Point mutations in a nanobody against a HEPN domain protein

The target is a HEPN domain-containing protein from Chromatiaceae: MSLNKNASGGRRRYIGQAVKDGCYMSNHNAQAQALMIAGQRDDLTFHLLRESGKAPLESMGFHAQQASEKFIKAVLVIHGIIFERTHDLTVLAALCLAHDIRVPIGKNALRILNYFAVQFRYETCSVKMIEQSEMAAIVETLKSWAEQEIACFIKK

The starting nanobody, numbered sequentially along its chain, is: QVQLVESGGGMVQPGGSLRLSCAASGFTFSIYGMSWVRRAPGKGPEWVSTIGDDGGNTYYADSVKGRFTISRDNAKNTLYLQMNSLKPEDTALYYCARQDFDGNSGPTLKHWGQGTQVTVSS

Predicted starting complex, target first:
């Protein structure tokens, strides 16, 4: 009998909240960690492109956006929050806020990164809206925040 | 090089009003949260107010709620503080500060202007 199917899976909620919560948290934990790993790959790619000194801002921005997206999603997943498939960082951040989870990056910063996502690249704006070092700071802030949120949740 | 230049300070009587401005340059103003911090004579820095990068989220110290209004104009790279119903305890050097992306400890205030003096006395 599958534990994911039965309300009696709540036996773990009754007998040992830690055991049931641990099992349930293991599934969310595994999913959150998978997102963190994927985001860290995009973060690595962003930094390698940046270190090359030859990458276009658009290429670096794409990977910065992808890393940021995965880090925010990892926090949503560890909290068990269901979200629609999207690349829109502002939608993901608003969902965090609706559950009293503050994302430490402002709405405009996230909106600017959205321009680098594939589904938002139909716009022809050529104005440089953000520096590479600012992208790096945003990604690092979201990575550290996601690590802290996940660590605090598992510790409970 | 981050530059923050405050202006609009002066002397006012209790109950008066002032509007402070902070001109920002050397960075992409519209992606940073901004704060006002004040330092009264002989005291350490006191956080006054914070505004999010799009102007949407505002926060105030309890001592100034209802009297002060923080705002920003991202097109002009300018931060504002409207101060109404001023009290003698509002006397301080007021600084504009940028919230840095810190990664590990949340927003920190590492870039400050020179400050503008506000003096409230009868």
């Amino acid at each position: 009998m599958s534990l994911n199917k039965n309300a009696s899976g709540g036996r773990r909620r009754y007998i040992g909240q830690a055991v049931k919560d641990g099992c349930y948290m293991s599934n969310h934990n595994a999913q959150a960690q998978a997102l963190m790993i994927a985001g860290q790959r995009d973060d690595l790619t962003f930094h390698l492109l940046r270190e090359s000194g030859k990458a276009p801002l658009e290429s670096m921005g794409f990977h910065a956006q992808q890393a940021s997206e995965k880090f925010i999603k990892a926090v949503l997943v560890i909290h068990g929050i269901i979200f629609e498939r999207t690349h829109d960082l502002t939608v993901l951040a608003a969902l965090c806020l609706a559950h009293d989870i503050r994302v430490p990056i402002g709405k405009n910063a996230l909106r600017i990164l959205n321009y680098f996502a594939v589904q938002f690249r139909y716009e022809t704006c050529s104005v440089k809206m953000i520096e590479q070092s600012e992208m790096a700071a945003i990604v690092e802030t979201l990575k550290s925040w996601a690590e802290q949120e996940i660590a605090c949740f598992i510790k409970k | 090089q981050v530059q923050l230049v405050e202006s609009g300070g002066g002397m006012v009587q209790p109950g008066g009003s002032l509007r402070l401005s902070c001109a920002a340059s050397g960075f992409t103003f519209s992606i940073y949260g901004m704060s006002w911090v004040r330092r009264a004579p002989g005291k350490g820095p006191e956080w006054v107010s914070t505004i999010g990068d799009d102007g949407g989220n505002t926060y105030y110290a309890d001592s100034v709620k209802g009297r002060f209004t923080i705002s920003r104009d991202n097109a002009k790279n300018t931060l504002y503080l409207q101060m109404n119903s001023l009290k003698p305890e509002d006397t301080a050097l007021y600084y504009c500060a940028r919230q840095d992306f810190d990664g590990n400890s949340g927003p920190t205030l590492k870039h400050w202007g020179q400050g503008t003096q506000v003096t409230v006395s009868s």

All structures and changes in binding described here are computed predictions, and none has been measured.

Round 1 tests D54Y in CDR2, and predicted affinity is far lower. The binder's Asp54 rests against target Lys107, whereas the tyrosine variant cannot be placed reliably on the target. Losing a negative charge beside the lysine is a plausible cause. The starting design remains the running best.

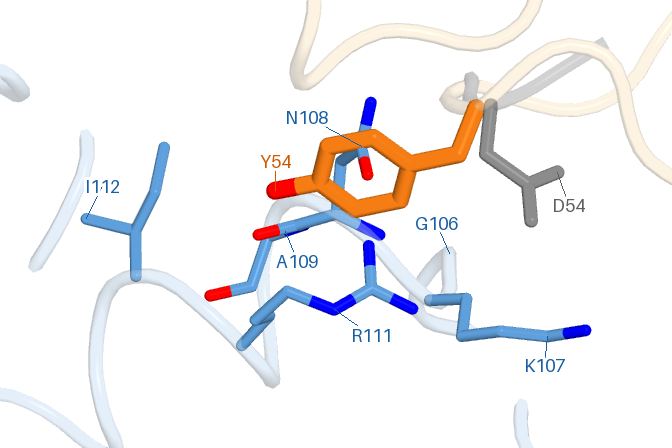
D54Y is overlaid on the earlier pose near target Lys107, Asn108 and Arg111, with the old side chain gray, the new one orange and target residues blue. Dashes in these pictures mark polar contacts in a single prediction; the text follows the consensus of the predictions, so the two can differ.

In round 2, D102S in CDR3 gives a design predicted to bind more tightly. Aspartate and serine both only graze target Thr141, so the contacts do not explain the gain. A small neutral side chain may be cheaper to hold at the edge of the interface than a carboxylate, which prefers full hydration. D102S is carried forward.

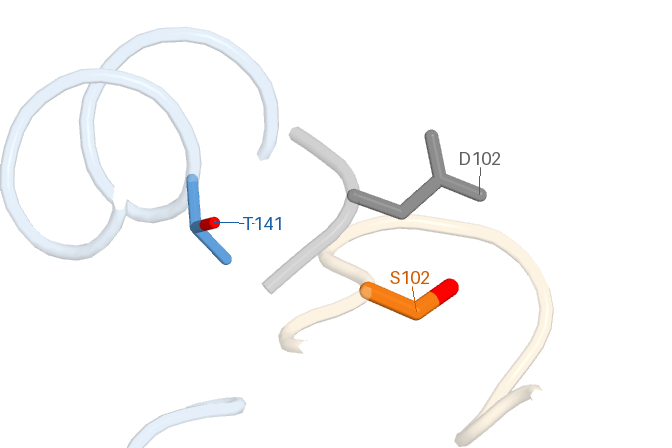
D102S is shown beside target Thr141.

Round 3 introduces D54S, and the variant is predicted to bind far more weakly. In the running best, Asp54 lightly touches target Lys107 and Asn108; with serine, no dependable binding mode emerges. A large and a small neutral replacement now share an outcome, which suggests that charge matters more here than size. Asp54 stays.

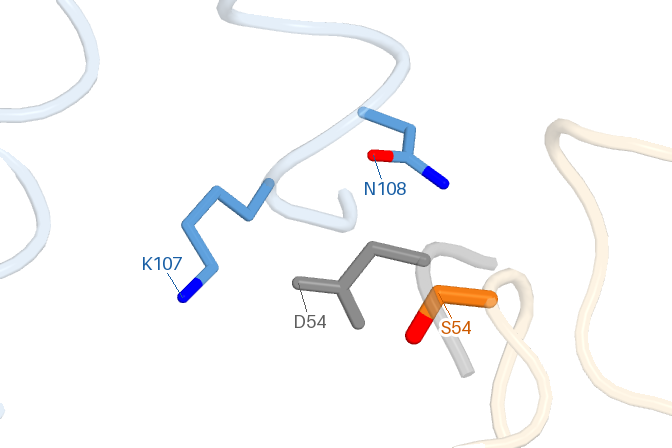
D54S is shown with target Lys107 and Asn108.

With I31S in CDR1, round 4 yields a much lower predicted affinity. The binder's Ile31 nestles against target Ala109, Ile130 and Glu134, while the placement of the serine variant is uncertain. A short polar side chain probably cannot cover the nonpolar surface that isoleucine buries, and the mutation is dropped.

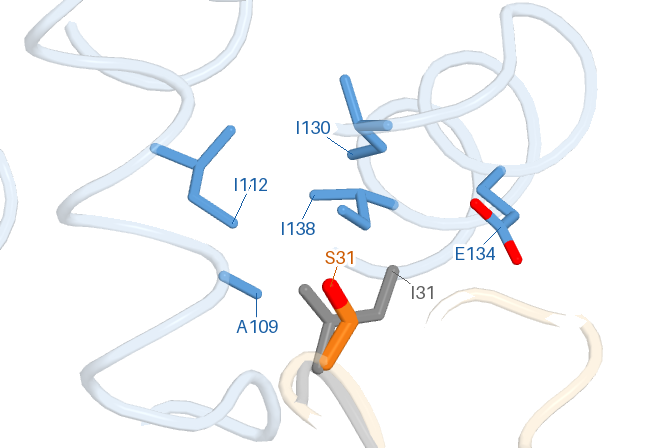
I31S is overlaid on the earlier pose, with target Ala109, Ile112, Ile130, Glu134 and Ile138.

Round 5 makes D53H in CDR2, and predicted binding is far weaker. The binder's Asp53 lies against target Gly106 and Asn108 and hydrogen-bonds to the backbone of Lys107, Asn108 and Ala109, while its own backbone bonds to Asn108. These target residues lie at the start of a helix, where free amide groups and the helix dipole suit a carboxylate. Histidine, bulkier and mostly neutral, presumably cannot cap the helix as well, and the variant has no reliable modelled complex. Asp53 is retained.

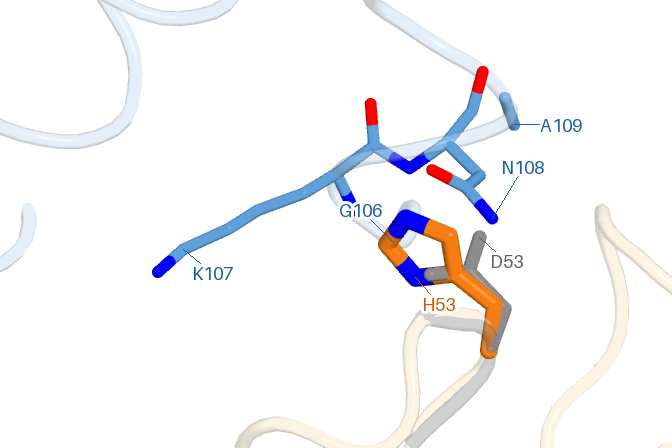
D53H is overlaid on the earlier pose beside target Gly106, Lys107, Asn108 and Ala109.

Y32K, the CDR1 mutation of round 6, lowers predicted affinity sharply. The binder's Tyr32 leans on target Glu134. Although lysine could in principle pair with that glutamate, the variant finds no convincing fit, so the broad face of the ring appears more useful than an opposite charge. The running best keeps Tyr32.

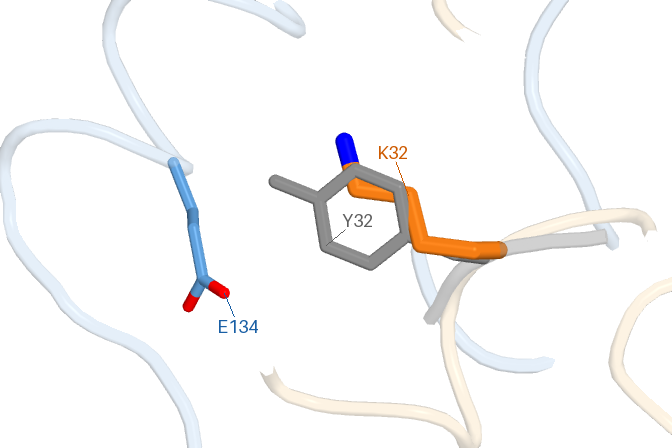
Y32K is shown next to target Glu134.

Round 7 tests I31Y, which is predicted to bind much more weakly. The contacts of Ile31 with target Ala109, Ile130 and Glu134 give way to a complex that cannot be modelled with confidence. Taken with I31S, this suggests a snug site that serine underfills and tyrosine crowds. Ile31 stays.

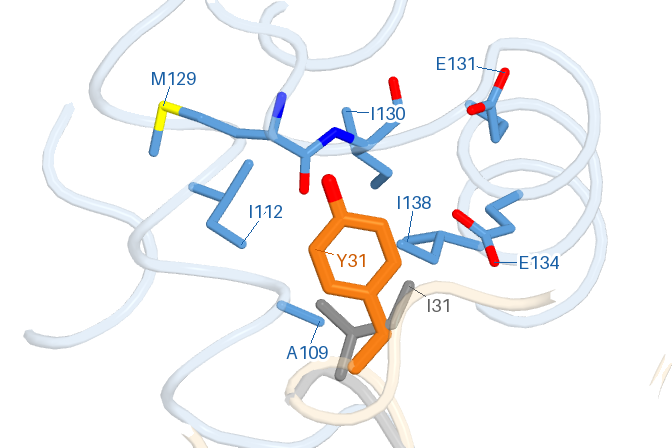
I31Y is overlaid on the earlier pose among target residues including Ala109, Ile130 and Glu134.

In round 8, S30T in CDR1 leaves predicted affinity about the same. Both residues hydrogen-bond to target Asn108 through the binder's backbone, which probably explains why an added methyl group matters little. The mutation is not kept.

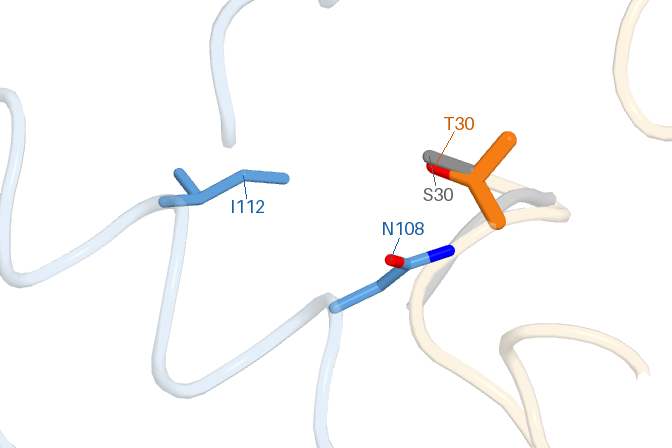
S30T is shown with target Asn108 and Ile112.

Round 9 brings G103N in CDR3, with no appreciable change in predicted binding. The binder's Gly103 only brushes target Thr141, and asparagine makes no lasting contact with the target. Little seems to be lost or gained, and the running best is unchanged.

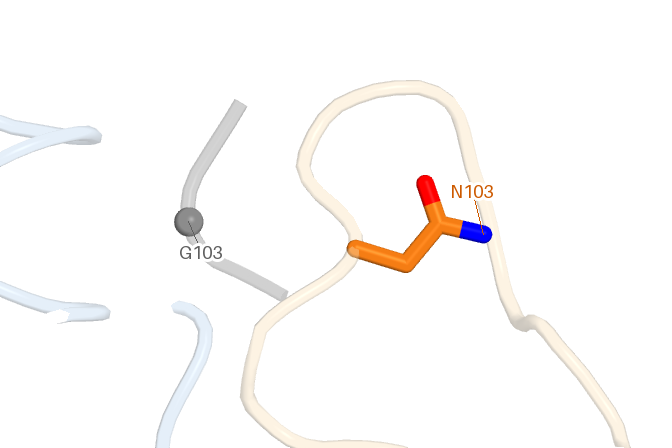
G103N is shown with the old binder laid onto the new pose and no target residue near enough to draw.

For P107D, in CDR3, round 10 returns a higher predicted affinity. Neither proline nor aspartate at this binder position touches the target consistently, so the contacts offer no explanation. An indirect effect on loop shape or overall charge is possible. P107D joins D102S in the running best.

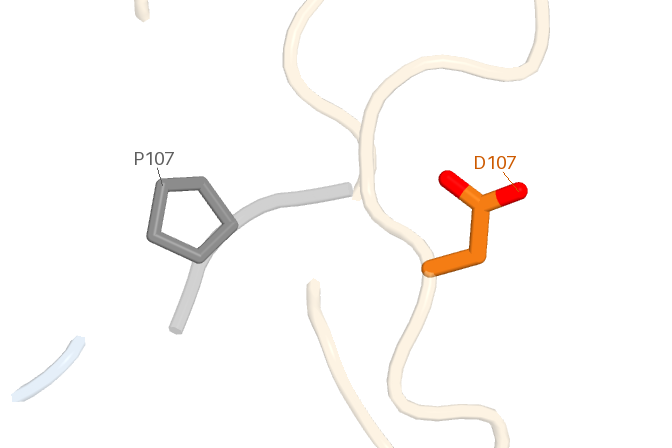
P107D is shown with the old binder laid onto the new pose and no target residue within drawing range.

Round 11 introduces T28V in CDR1, and the design is predicted to bind more weakly. The binder's Thr28 hydrogen-bonds to target Glu134 through both its side chain and its backbone. Valine, similar in shape but without a hydroxyl, loses these bonds and merely skims target Met129. Elsewhere, binder Ile31 loses contact with target Glu134 and binder Phe101 with target Thr141, although binder Tyr59 gains a hydrogen bond to target Arg102. The hydroxyl therefore seems to help seat the wider interface, and Thr28 is retained.

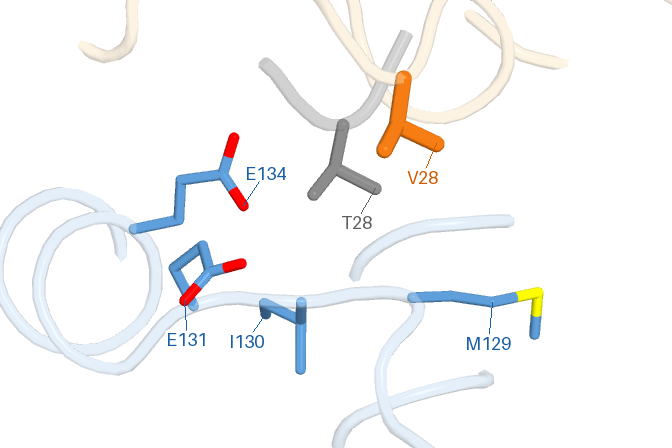
T28V is shown with target Met129, Ile130, Glu131 and Glu134.

In round 12, G103P raises predicted affinity. Gly103 in the running best makes only glancing contact with target Thr141 and Ser144, whereas proline sits against Ser144, Trp145 and Gln148 on the target helix. Its nonpolar ring plausibly adds packing and stiffens CDR3 in ways that glycine and asparagine do not. The backbone hydrogen bond from binder Asp53 to target Asn108 is lost, but this does not cancel the gain. G103P is carried forward.

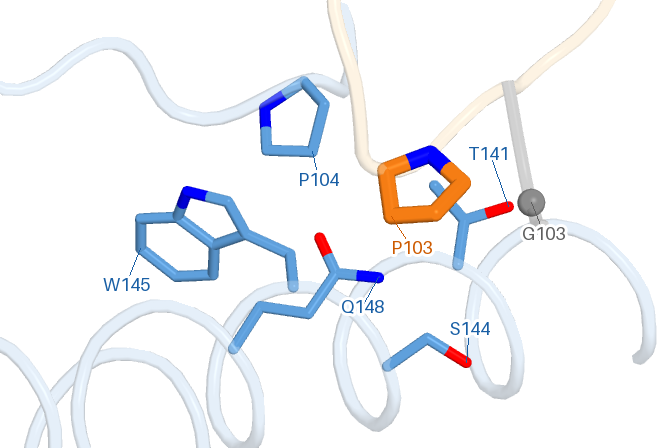
G103P is shown with the old binder laid onto the new pose, near target Thr141, Ser144, Trp145 and Gln148.

Round 13 tests S30N, and predicted affinity is essentially unchanged. Asparagine keeps the backbone hydrogen bond to target Asn108, as serine and threonine do, consistent with a minor role for this side chain. The backbone bond from binder Asp53 to Asn108 also returns, without evident benefit. Ser30 stays.

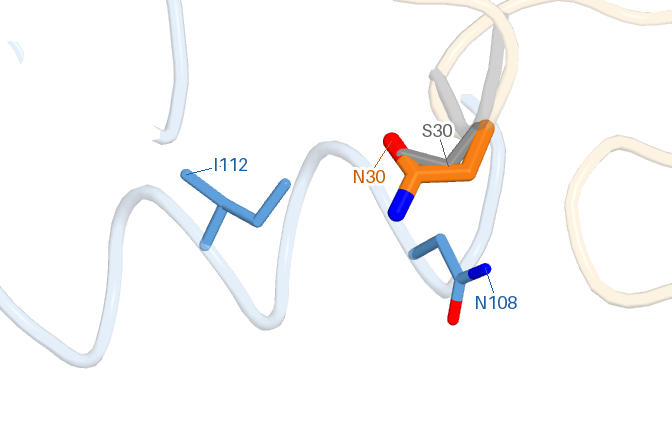
S30N is shown beside target Asn108 and Ile112.

S102D in round 14 restores the starting residue, and the variant is predicted to bind far more weakly. Either residue makes only faint contact with target Pro104 and Thr141, and binder Pro103 even gains a contact with Thr141, so the contacts do not account for the drop. The direction agrees with round 2 and supports the inference that a carboxylate is costly at this spot. Ser102 is kept.

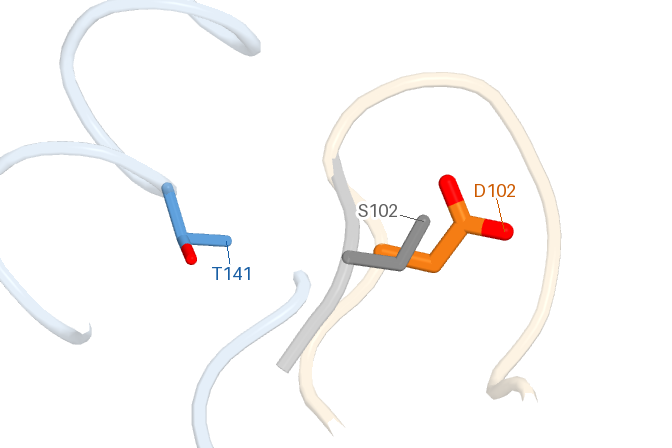
S102D is shown next to target Thr141.

Round 15 makes F101H in CDR3, and predicted affinity is lower. The binder's Phe101 covers a largely nonpolar patch formed by target Ile105, Ala137, Ile138 and Thr141. Histidine loses the Ala137 contact, keeps the others and adds a hydrogen bond from its backbone to Thr141. That bond apparently does not compensate for a smaller, more polar ring on a hydrophobic surface. Phe101 remains.

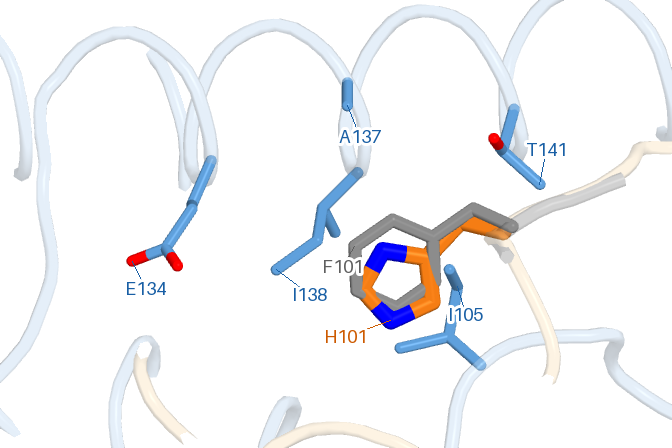
F101H is shown with target Ile105, Glu134, Ala137, Ile138 and Thr141.

With T28W, round 16 gives weaker predicted binding. Tryptophan trades the hydrogen bonds to target Glu134 for packing against target Ile112, Met129 and Ile130. Binder Asp53 regains its backbone bond to target Asn108, and binder Pro103 reaches target Thr141. However, binder Ile31 parts from target Ile130 and Glu134, and binder Phe101 from Thr141. As with valine, losing the polar anchor seems to unsettle other contacts, and the mutation is dropped.

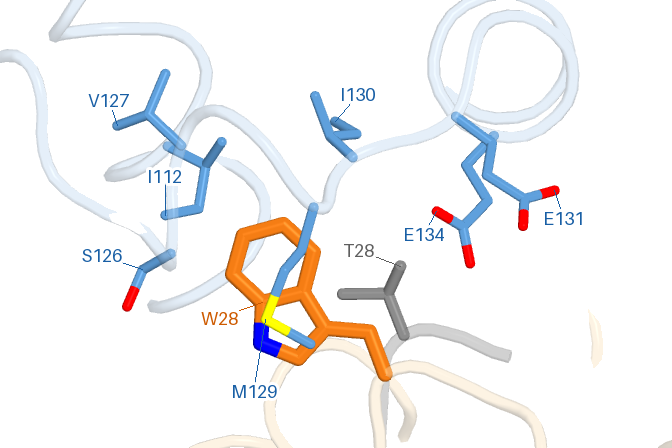
T28W is shown among target residues including Ile112, Met129, Ile130 and Glu134.

The best design overall is that of round 12, which carries D102S, G103P and P107D, all in CDR3. It is predicted to bind far more tightly than the starting nanobody, and its interface is modelled with confidence.

Its sequence is: QVQLVESGGGMVQPGGSLRLSCAASGFTFSIYGMSWVRRAPGKGPEWVSTIGDDGGNTYYADSVKGRFTISRDNAKNTLYLQMNSLKPEDTALYYCARQDFSPNSGDTLKHWGQGTQVTVSS

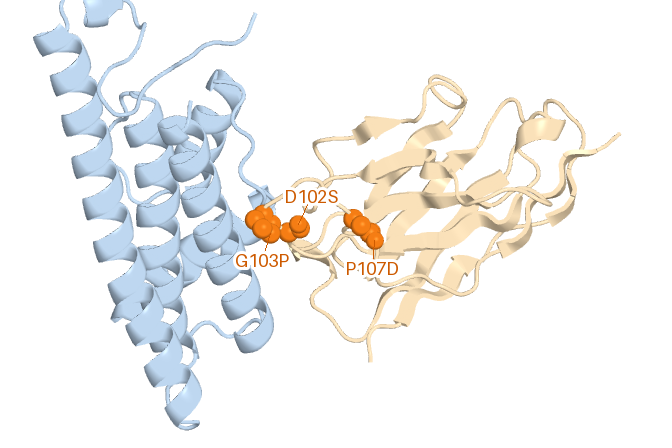
The final complex is shown with the target pale blue, the binder pale orange and the side chains changed by D102S, G103P and P107D as orange spheres.

Against this target, the predictions favor polar anchors combined with well-fitted nonpolar side chains. In CDR1 they favor a hydroxyl at Thr28 to bond with target Glu134, the aromatic Tyr32 against the same glutamate, and a medium aliphatic residue, Ile31, against target Ala109 and Ile130. In CDR2 they favor acidic residues: Asp53 at the start of the target helix and Asp54 beside target Lys107. In CDR3 they favor the hydrophobic ring of Phe101 on the patch around target Ile138, a small neutral Ser102, and Pro103 against target Trp145. Binder Asp107 is also preferred, for reasons the contacts leave open, while position 30 binds through its backbone and tolerates serine, threonine or asparagine.

The predictions argue against removing the binder's negative charge at 53 or 54, placing aspartate at 102, or exchanging Thr28 for a hydrophobic residue. They also disfavor serine or tyrosine at 31, lysine at 32 and a more polar ring at 101.